Designing an antibody Fv against a LuxR-type helix-turn-helix protein

The target, an HTH LuxR-type domain-containing protein from Bacteroidota, possibly a single domain of it: MNREKDVVPSIMGIDTQDIKMIELIAEGRTYSEISEELKVKPSKVETLRKLLISKTRTRNTASLVSFAYRYGLLKV

The starting heavy chain (HC) and light chain (LC), each numbered sequentially: VH: QVQLKESGPGILQPSQTLSLTCSFSGFSLTKGYNVSSWIRQPSGKGLEWLAHIWSTDFKFYNPSLKSRLKISKDTSNNQVFLKITSVDTADTATYYCVQAGPLYWGQGTSVTVSS VL: DIVLTQSPGSLAVSLGQRATISCRASESVSNGDGNLLHWYQQKPGQPPKLLIYRASNRLSGIPDRFSGSGSRTDFTLTINPVEADDVATYYCQQGLGLTVTFGAGTKLEIK

Here is the predicted structure of the unmutated complex.
Amino acid sequence: MNREKDVVPSIMGIDTQDIKMIELIAEGRTYSEISEELKVKPSKVETLRKLLISKTRTRNTASLVSFAYRYGLLKV
Amino acid sequence: QVQLKESGPGILQPSQTLSLTCSFSGFSLTKGYNVSSWIRQPSGKGLEWLAHIWSTDFKFYNPSLKSRLKISKDTSNNQVFLKITSVDTADTATYYCVQAGPLYWGQGTSVTVSS
Amino acid sequence: DIVLTQSPGSLAVSLGQRATISCRASESVSNGDGNLLHWYQQKPGQPPKLLIYRASNRLSGIPDRFSGSGSRTDFTLTINPVEADDVATYYCQQGLGLTVTFGAGTKLEIK
């Protein structure tokens, strides 16, 4: 949660929350579980997922998870 | 206040490995979020992004240079590192480290690859 | 990668006049976060300084004579009126996806 609206955005479009979201999705967490872990509203979870697909230039959740394995985000 | 300071060799010869260090103060990498990018600028020319490292140790590189780049961090010493292998004169530039969120730039360190 | 093409490469503007700098992206830089296009000012011997983020949002402390506009692929930085302190090179930058790219820069001089 951003406490101030004038926070300068990152130079990189993928941030730490995005990476955490990918990890939770790949673990098979439900939207409710993701909402609780990230401390955001459940409606925000779908918005963040769609943004993440756009940010990574992937096509869907399946290809997003595949992307994460290819680039080393997910570790066993 | 967050401050970033780059350090490097100043001058090196072709085929050597360029090693750069970014030291942070006023911000802890152990509690960091979106950690750092490296960006370079040849004299009188534009800016070229090289690499980014996140607090989770996830890394991404400029695709055109990926085979020569390695970014890493040492969270206990508040440092981020960049290595560029097999340098040539085209790697002569000022190298900046840039903190992500909030955005701060270091003053840059000049690197010359002389033949 | 998304290529950012800035125009002009340089311009000379009289004090008090308007300077207009264009940045065109090879692909849309818009998504649900808005237009992920930022503008920087760089003076000789200094690192770049952020002026405008997400196309049109002026960073706190930046004079209101700097403004940004545009969406998707076509963006403009306007400096009006131009002052002597504005002599610098201006860069646009995008950060969509996992890559960061910059425009080639526009050098502003006082005529």

All structures and binding effects described here are predicted by computation, and none has been measured in a laboratory.

1. Does LC Thr99Pro tend to improve or spoil predicted binding, with the starting design as the reference? Prediction: it tends to improve it. In CDR-L3, threonine only grazes target Met12, whereas proline packs against Tyr71 on a target helix. Proline stiffens a loop and offers a nonpolar ring, which may suit this aromatic neighbor. The pose shifts as well: HC Phe60 reaches target Phe67 and Leu73, and HC Tyr61 forms a backbone hydrogen bond with target Tyr71, while HC Trp54 lets go of target Ile14 and LC Asp33 loses its salt bridge to target Lys55. This candidate becomes the reference.

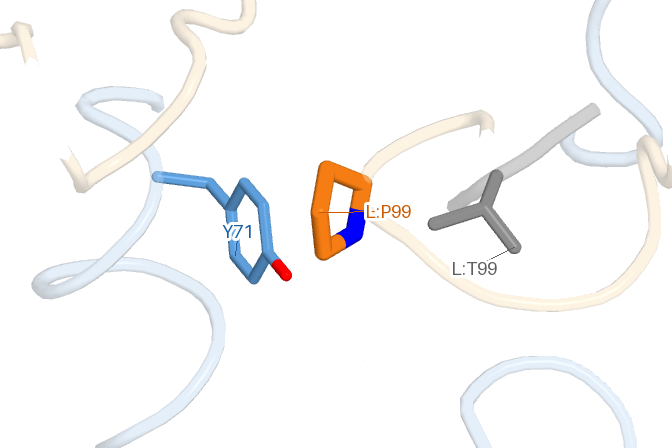
LC Thr99Pro beside target Tyr71, with the old side chain in gray, the new one in orange and target residues in blue. Each close-up shows one of several predicted models, with close polar atoms joined by dashes; the description keeps to bonds found in a majority of the models.

2. True or false: relative to the reference, HC Tyr61Leu is expected to favor binding? Prediction: false, it would disfavor binding. This CDR-H2 position loses its backbone hydrogen bond with target Tyr71, which the leucine hardly reaches. Nearby, HC Pro63 and Lys66 lose their hold on target Tyr69 and Arg70, although HC Trp54 regains target Ile14. Leucine has the same backbone groups as tyrosine, so the ring probably helps indirectly, by positioning this stretch of chain. The reference stays.

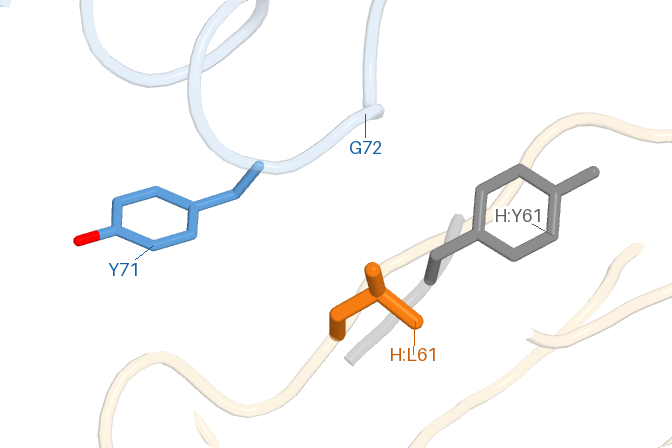
HC Tyr61Leu with target Tyr71 and Gly72.

3. Can HC Lys59Arg be regarded as beneficial for modelled engagement of the target? Prediction: no, it is detrimental. The CDR-H2 lysine lightly brushes target Tyr71, Gly72 and Leu73, and arginine brushes only Tyr71. The charge is preserved, yet the backbone bond from HC Tyr61 to target Tyr71 disappears, along with contacts to target Tyr69 and Arg70. The bulkier guanidinium group may unsettle this edge of the interface. The change is dropped.

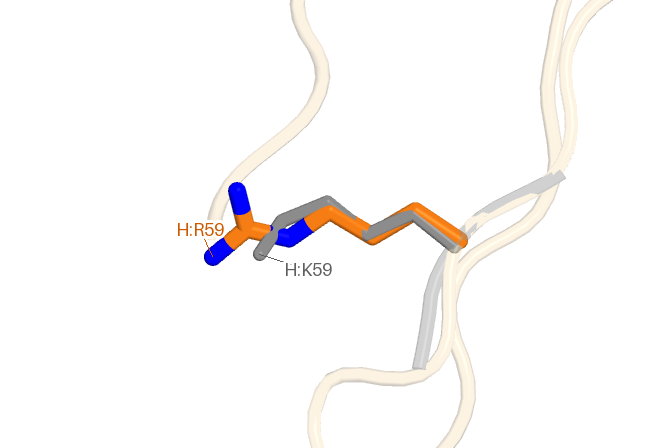
HC Lys59Arg, with the old binder laid onto the new pose and no target residue near enough to be drawn.

4. Judge the LC Asn31Trp/Tyr53Phe candidate: does predicted binding drop? Prediction: yes, it drops. In CDR-L1, tryptophan packs on target Leu51 and Lys55, where asparagine only skimmed Lys55. At framework position 53, phenylalanine keeps tyrosine's packing on target Pro9. CDR-H3 gains backbone bonds to target Pro9 and Ile11, but the heavy chain again loses contacts along target Tyr69 to Tyr71. That loss may outweigh the gains, though neither change can be blamed individually. Both are discarded.

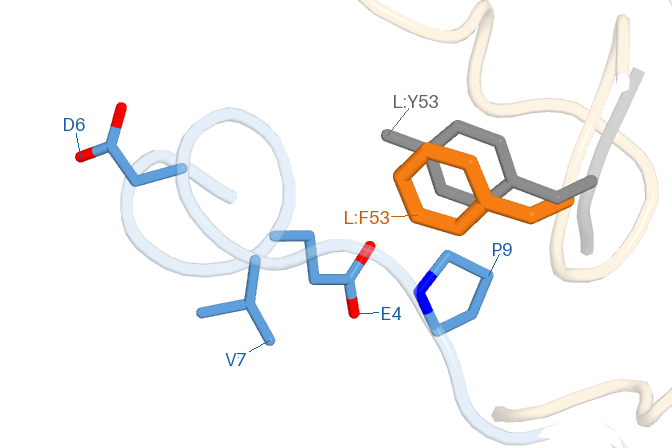
LC Tyr53Phe with target Glu4, Asp6, Val7 and Pro9.

5. For HC Tyr33Trp/LC Gly97Leu, in which direction does computed binding move? Prediction: downward, binding deteriorates. In the reference, Tyr33 of CDR-H1 packs on target Thr16, and Gly97 of CDR-L3 lies at the fringe of target Arg57. The candidate yields no reliable pose, so its contacts cannot explain the result. Both changes add bulk, and replacing glycine also restricts the backbone, but these are only possible causes. The reference is retained.

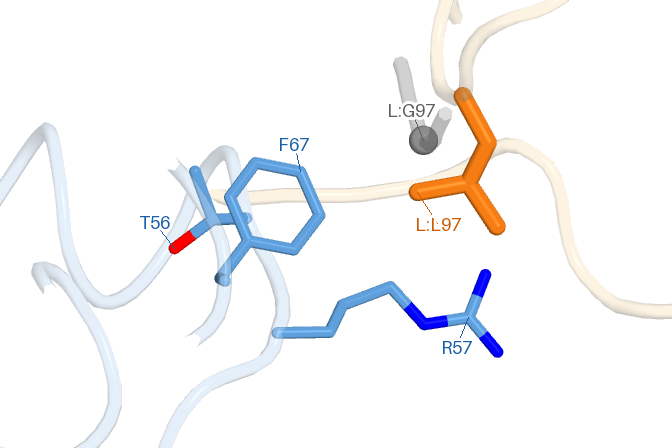
LC Gly97Leu with target Thr56, Arg57 and Phe67.

6. Could you advise whether HC Tyr33Thr/LC His38Phe weakens or strengthens the predicted grip on the target? Prediction: neither, the grip is essentially unchanged. The small threonine gives up tyrosine's packing on target Thr16. In CDR-L1, phenylalanine keeps histidine's contact with target Pro9 and adds Ile11, a reasonable match for a nonpolar ring. Elsewhere, HC Trp54 gains target Ile14 and Leu73, while contacts with target Glu23, Tyr69 and Arg70 are lost. Gains and losses may cancel, and neither change is kept.

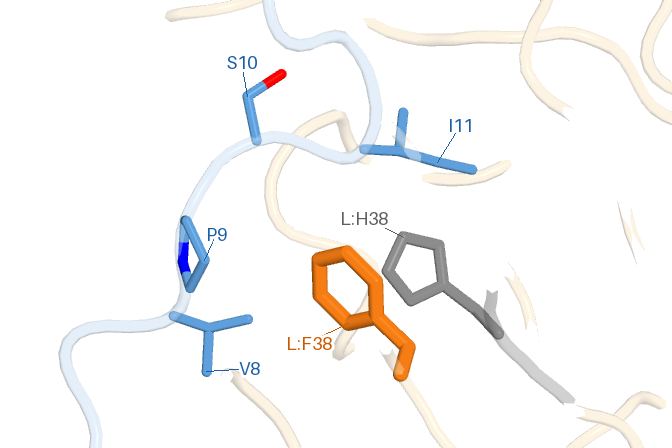
LC His38Phe with target Val8, Pro9, Ser10 and Ile11.

7. Would you say that LC Tyr53Gln tends to improve or spoil predicted binding? Prediction: it tends to spoil it. The framework tyrosine rests against Pro9 in the target's N-terminal loop. With glutamine, no trustworthy pose emerges, so the new contacts are unknown. Aromatic rings stack well against proline, and a flexible polar amide is plausibly a poor substitute. Tyrosine remains.

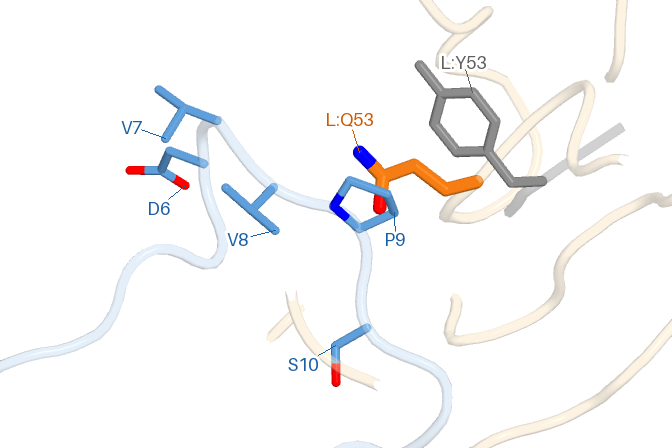
LC Tyr53Gln with target Asp6, Val7, Val8, Pro9 and Ser10.

8. True or false: compared with the reference, HC Phe58Tyr would favor modelled binding? Prediction: true, and by a large margin. The CDR-H2 phenylalanine packs on target Ile19, Glu23 and Leu73. Tyrosine keeps Ile19, picks up Thr16 on the same helix and hydrogen-bonds to Glu23. The added hydroxyl likely gives that carboxylate a polar partner while the ring still covers nonpolar surface. HC Trp54 also packs on target Ile14 and Leu73 and bonds to the Ile14 backbone, although CDR-L3 loses hydrogen bonds to target Ile11 and Gly13. This candidate is the new reference.

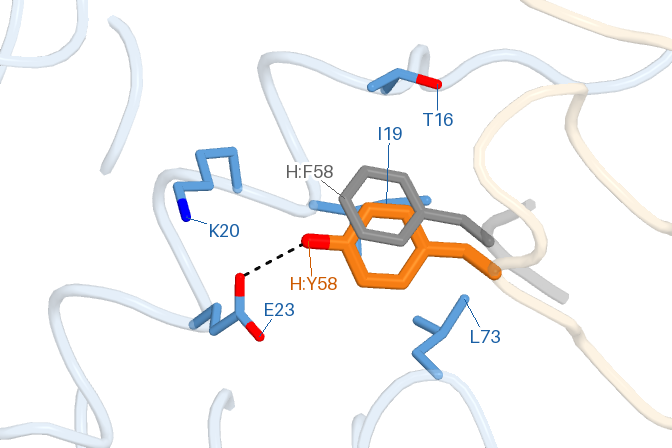
HC Phe58Tyr with target Thr16, Ile19, Lys20, Glu23 and Leu73.

9. Can LC Tyr53Gln/Leu98Met be considered beneficial for predicted engagement? Prediction: no, it is strongly detrimental. Tyr53 now covers target Val8 and Pro9; glutamine keeps Pro9 and bonds to the target Val7 backbone, but loses Val8. In CDR-L3, Leu98 packs on target Ile14, Lys55 and Thr56 and forms a backbone bond with Lys55. Methionine keeps Ile14 but trades the rest for target Met12 and Phe67. Heavy-chain contacts with target Ser10 and Thr16 also go. Glutamine was already unfavorable alone in an earlier reference, so methionine's share is uncertain. Neither is adopted.

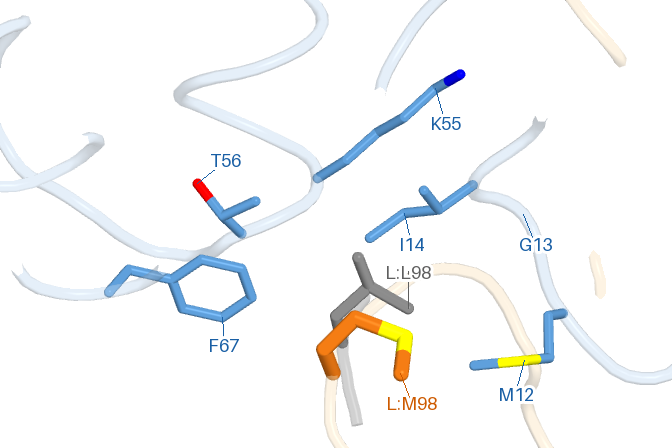
LC Leu98Met with target Met12, Gly13, Ile14, Lys55, Thr56 and Phe67.

10. Consider LC Tyr53Lys/Leu98Phe: does computed binding drop? Prediction: yes, it drops sharply. Lysine retains target Pro9 but not Val8, and neighboring LC Arg54 comes away from Pro9. Phenylalanine keeps leucine's packing partners and extends to target Met12, Phe67 and Tyr71, yet lacks the backbone bond to Lys55. Broader packing does not rescue the pair; the cost could come from the missing ring at 53, the missing bond at 98, or both. The reference stands.

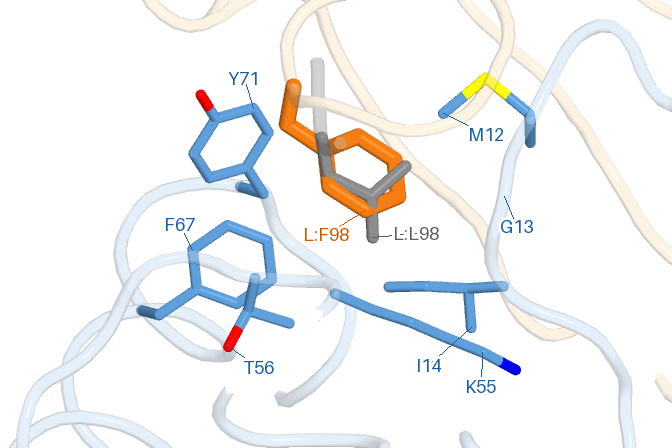
LC Leu98Phe with target Met12, Gly13, Ile14, Lys55, Thr56, Phe67 and Tyr71.

11. For LC Glu27Gln, what is the direction of any shift in predicted binding? Prediction: downward, binding worsens. The CDR-L1 glutamate packs against Arg57, in a target loop, and forms a salt bridge with it. Glutamine is similar in size but neutral, and makes only a glancing contact. HC Leu103 and LC Tyr53 also lose target Val8. The simplest inference is that the negative charge matters here. Glutamate is kept.

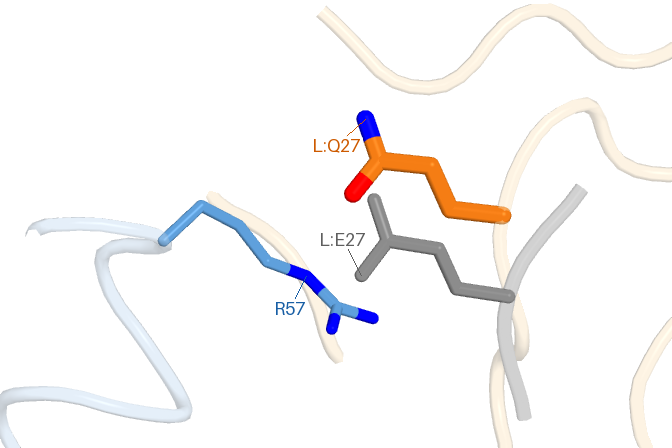
LC Glu27Gln with target Arg57.

12. Does HC Phe60Trp/LC Leu96Gln weaken or strengthen the binder's modelled hold? Prediction: it weakens it greatly. In CDR-H2, Phe60 sits among target Met12, Phe67, Tyr71 and Leu73, and tryptophan loses Met12. In CDR-L3, leucine hardly meets target Lys55, while glutamine bonds to the backbone of target Ser54. HC Thr56 and Tyr58 release target Thr16, and HC Lys66 releases target Arg70. The larger indole may fit the nonpolar cluster badly and displace CDR-H2, but the two changes are not separated. Both are set aside.

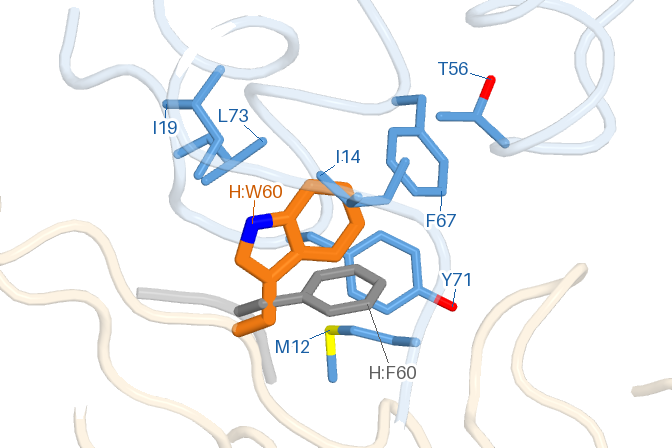
HC Phe60Trp with target Met12, Ile14, Ile19, Thr56, Phe67, Tyr71 and Leu73.

13. Could you tell me whether LC Tyr53Arg tends to improve or spoil computed binding? Prediction: it tends to spoil it severely. Tyrosine's packing on target Val8 and Pro9 gives way to a complex too uncertain to interpret. A long, charged side chain presumably suits these nonpolar residues less well than an aromatic ring does. The reference is unchanged.

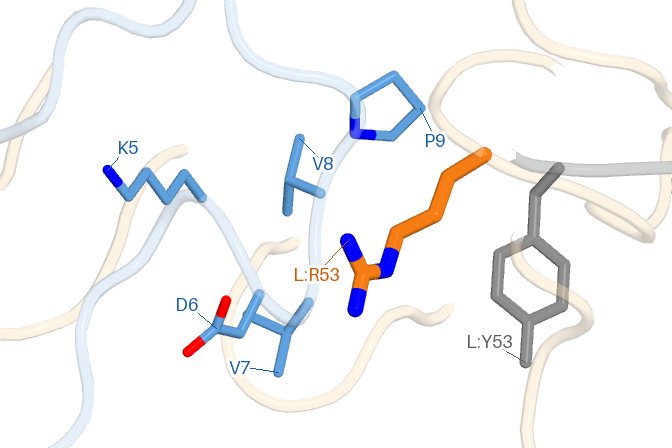
LC Tyr53Arg with target Lys5, Asp6, Val7, Val8 and Pro9.

14. True or false: against the reference, HC Tyr33Phe would favor predicted binding? Prediction: false, it would strongly disfavor binding. In the current pose, this CDR-H1 tyrosine has no consistent contact with the target. Phenylalanine packs on target Asp15 and Thr16, while HC Thr56 loses its hydrogen bond to Thr16 and both it and HC Tyr58 stop packing there. The new ring may compete with CDR-H2 for that spot, so added contact could displace something more useful. Tyrosine stays.

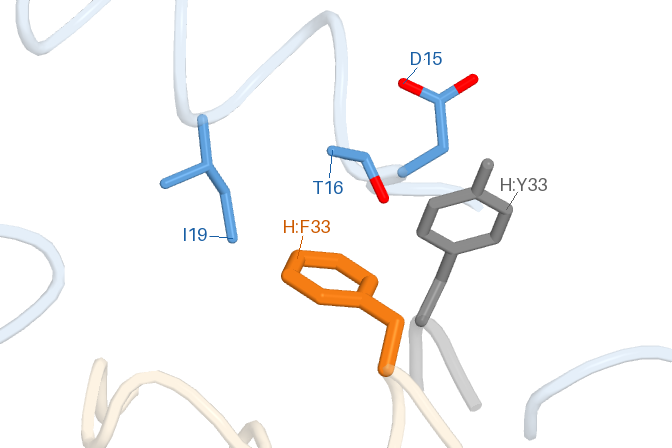
HC Tyr33Phe with target Asp15, Thr16 and Ile19.

15. Can HC Ala100Gly/LC Leu96Phe be regarded as beneficial for computed engagement? Prediction: yes, it is beneficial. In CDR-H3, glycine preserves alanine's backbone bond with target Ile11 but not the one to Ser10. HC Pro102 gains target Val8 as HC Leu103 loses target Ile11. In CDR-L3, phenylalanine packs on target Lys55, which leucine scarcely reached. The ring may suit lysine's long aliphatic stem, and glycine may let its loop settle differently, but credit belongs only to the pair. Both enter the reference.

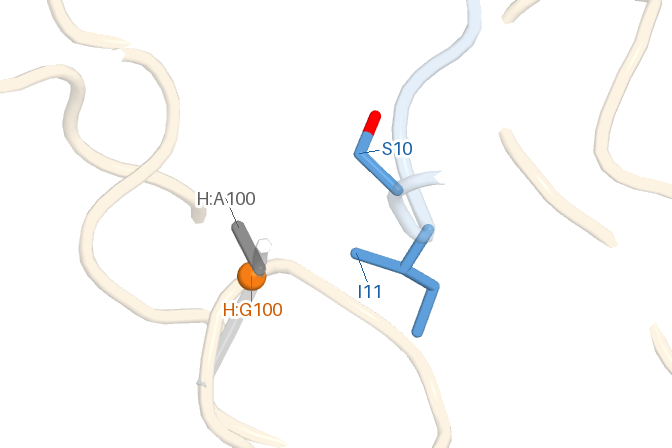
HC Ala100Gly with target Ser10 and Ile11.

16. Judge LC Tyr53Glu: does predicted binding drop? Prediction: yes, it drops steeply. Glutamate keeps target Pro9 but loses Val8. HC Pro102 and LC Leu50 gain packing on target Pro9, and LC His38 bonds to the target Ser10 backbone, while HC Asn34 stops packing on Ser10. Since arginine also fares badly here, the missing ring is a likelier cause than the sign of the charge. The change is not kept.

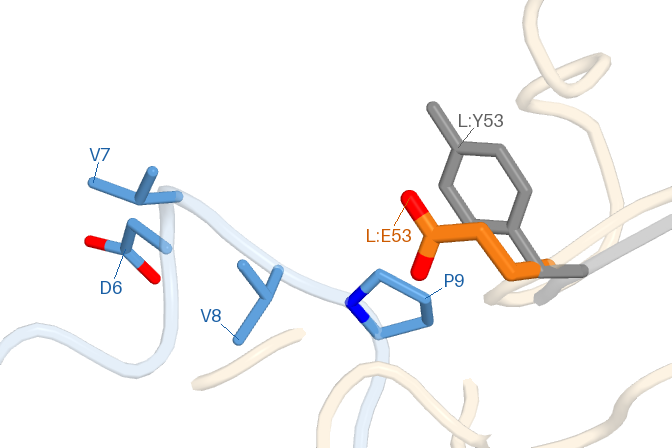
LC Tyr53Glu with target Asp6, Val7, Val8 and Pro9.

The best design overall is candidate 15, carrying HC Phe58Tyr/Ala100Gly and LC Leu96Phe/Thr99Pro. It is predicted to bind far better than the start, with a confidently modelled interface.

Its sequences are: VH: QVQLKESGPGILQPSQTLSLTCSFSGFSLTKGYNVSSWIRQPSGKGLEWLAHIWSTDYKFYNPSLKSRLKISKDTSNNQVFLKITSVDTADTATYYCVQGGPLYWGQGTSVTVSS VL: DIVLTQSPGSLAVSLGQRATISCRASESVSNGDGNLLHWYQQKPGQPPKLLIYRASNRLSGIPDRFSGSGSRTDFTLTINPVEADDVATYYCQQGFGLPVTFGAGTKLEIK

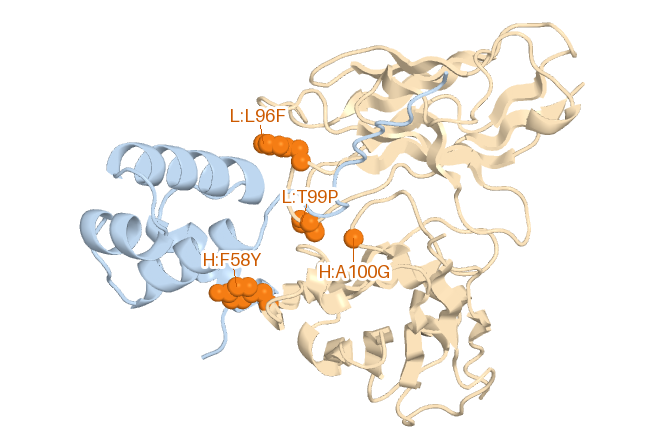
The whole final complex, with the target in pale blue, the binder in pale orange and side chains that differ from the start as orange spheres.

For this target, the predictions favor a nonpolar center supported by a few well-placed polar interactions. HC Trp54 and Phe60 cover the patch formed by target Met12, Ile14, Ile19, Phe67, Tyr71 and Leu73, helped by HC Trp49 and His52 and LC Leu98 and Val100, though none of these is varied alone. The clearest gain is tyrosine at HC 58, with its ring on target Thr16 and Ile19 and a hydrogen bond to Glu23. Proline is favored at LC 99 against target Tyr71, and glutamate at LC 27 opposite target Arg57. Tyrosine is preferred at LC 53 over target Val8 and Pro9, while HC Gly100 and LC Phe96 are supported as a pair, beside target Ile11 and Lys55 respectively.

The predictions argue against glutamine or charged residues at LC 53, neutralizing LC Glu27, and phenylalanine at HC 33. They also favor keeping HC Lys59 and Tyr61, whose backbones pair with target Leu73 and Tyr71. Extra bulk deserves caution, since several candidates gain contacts locally, lose others elsewhere and are predicted to bind less well.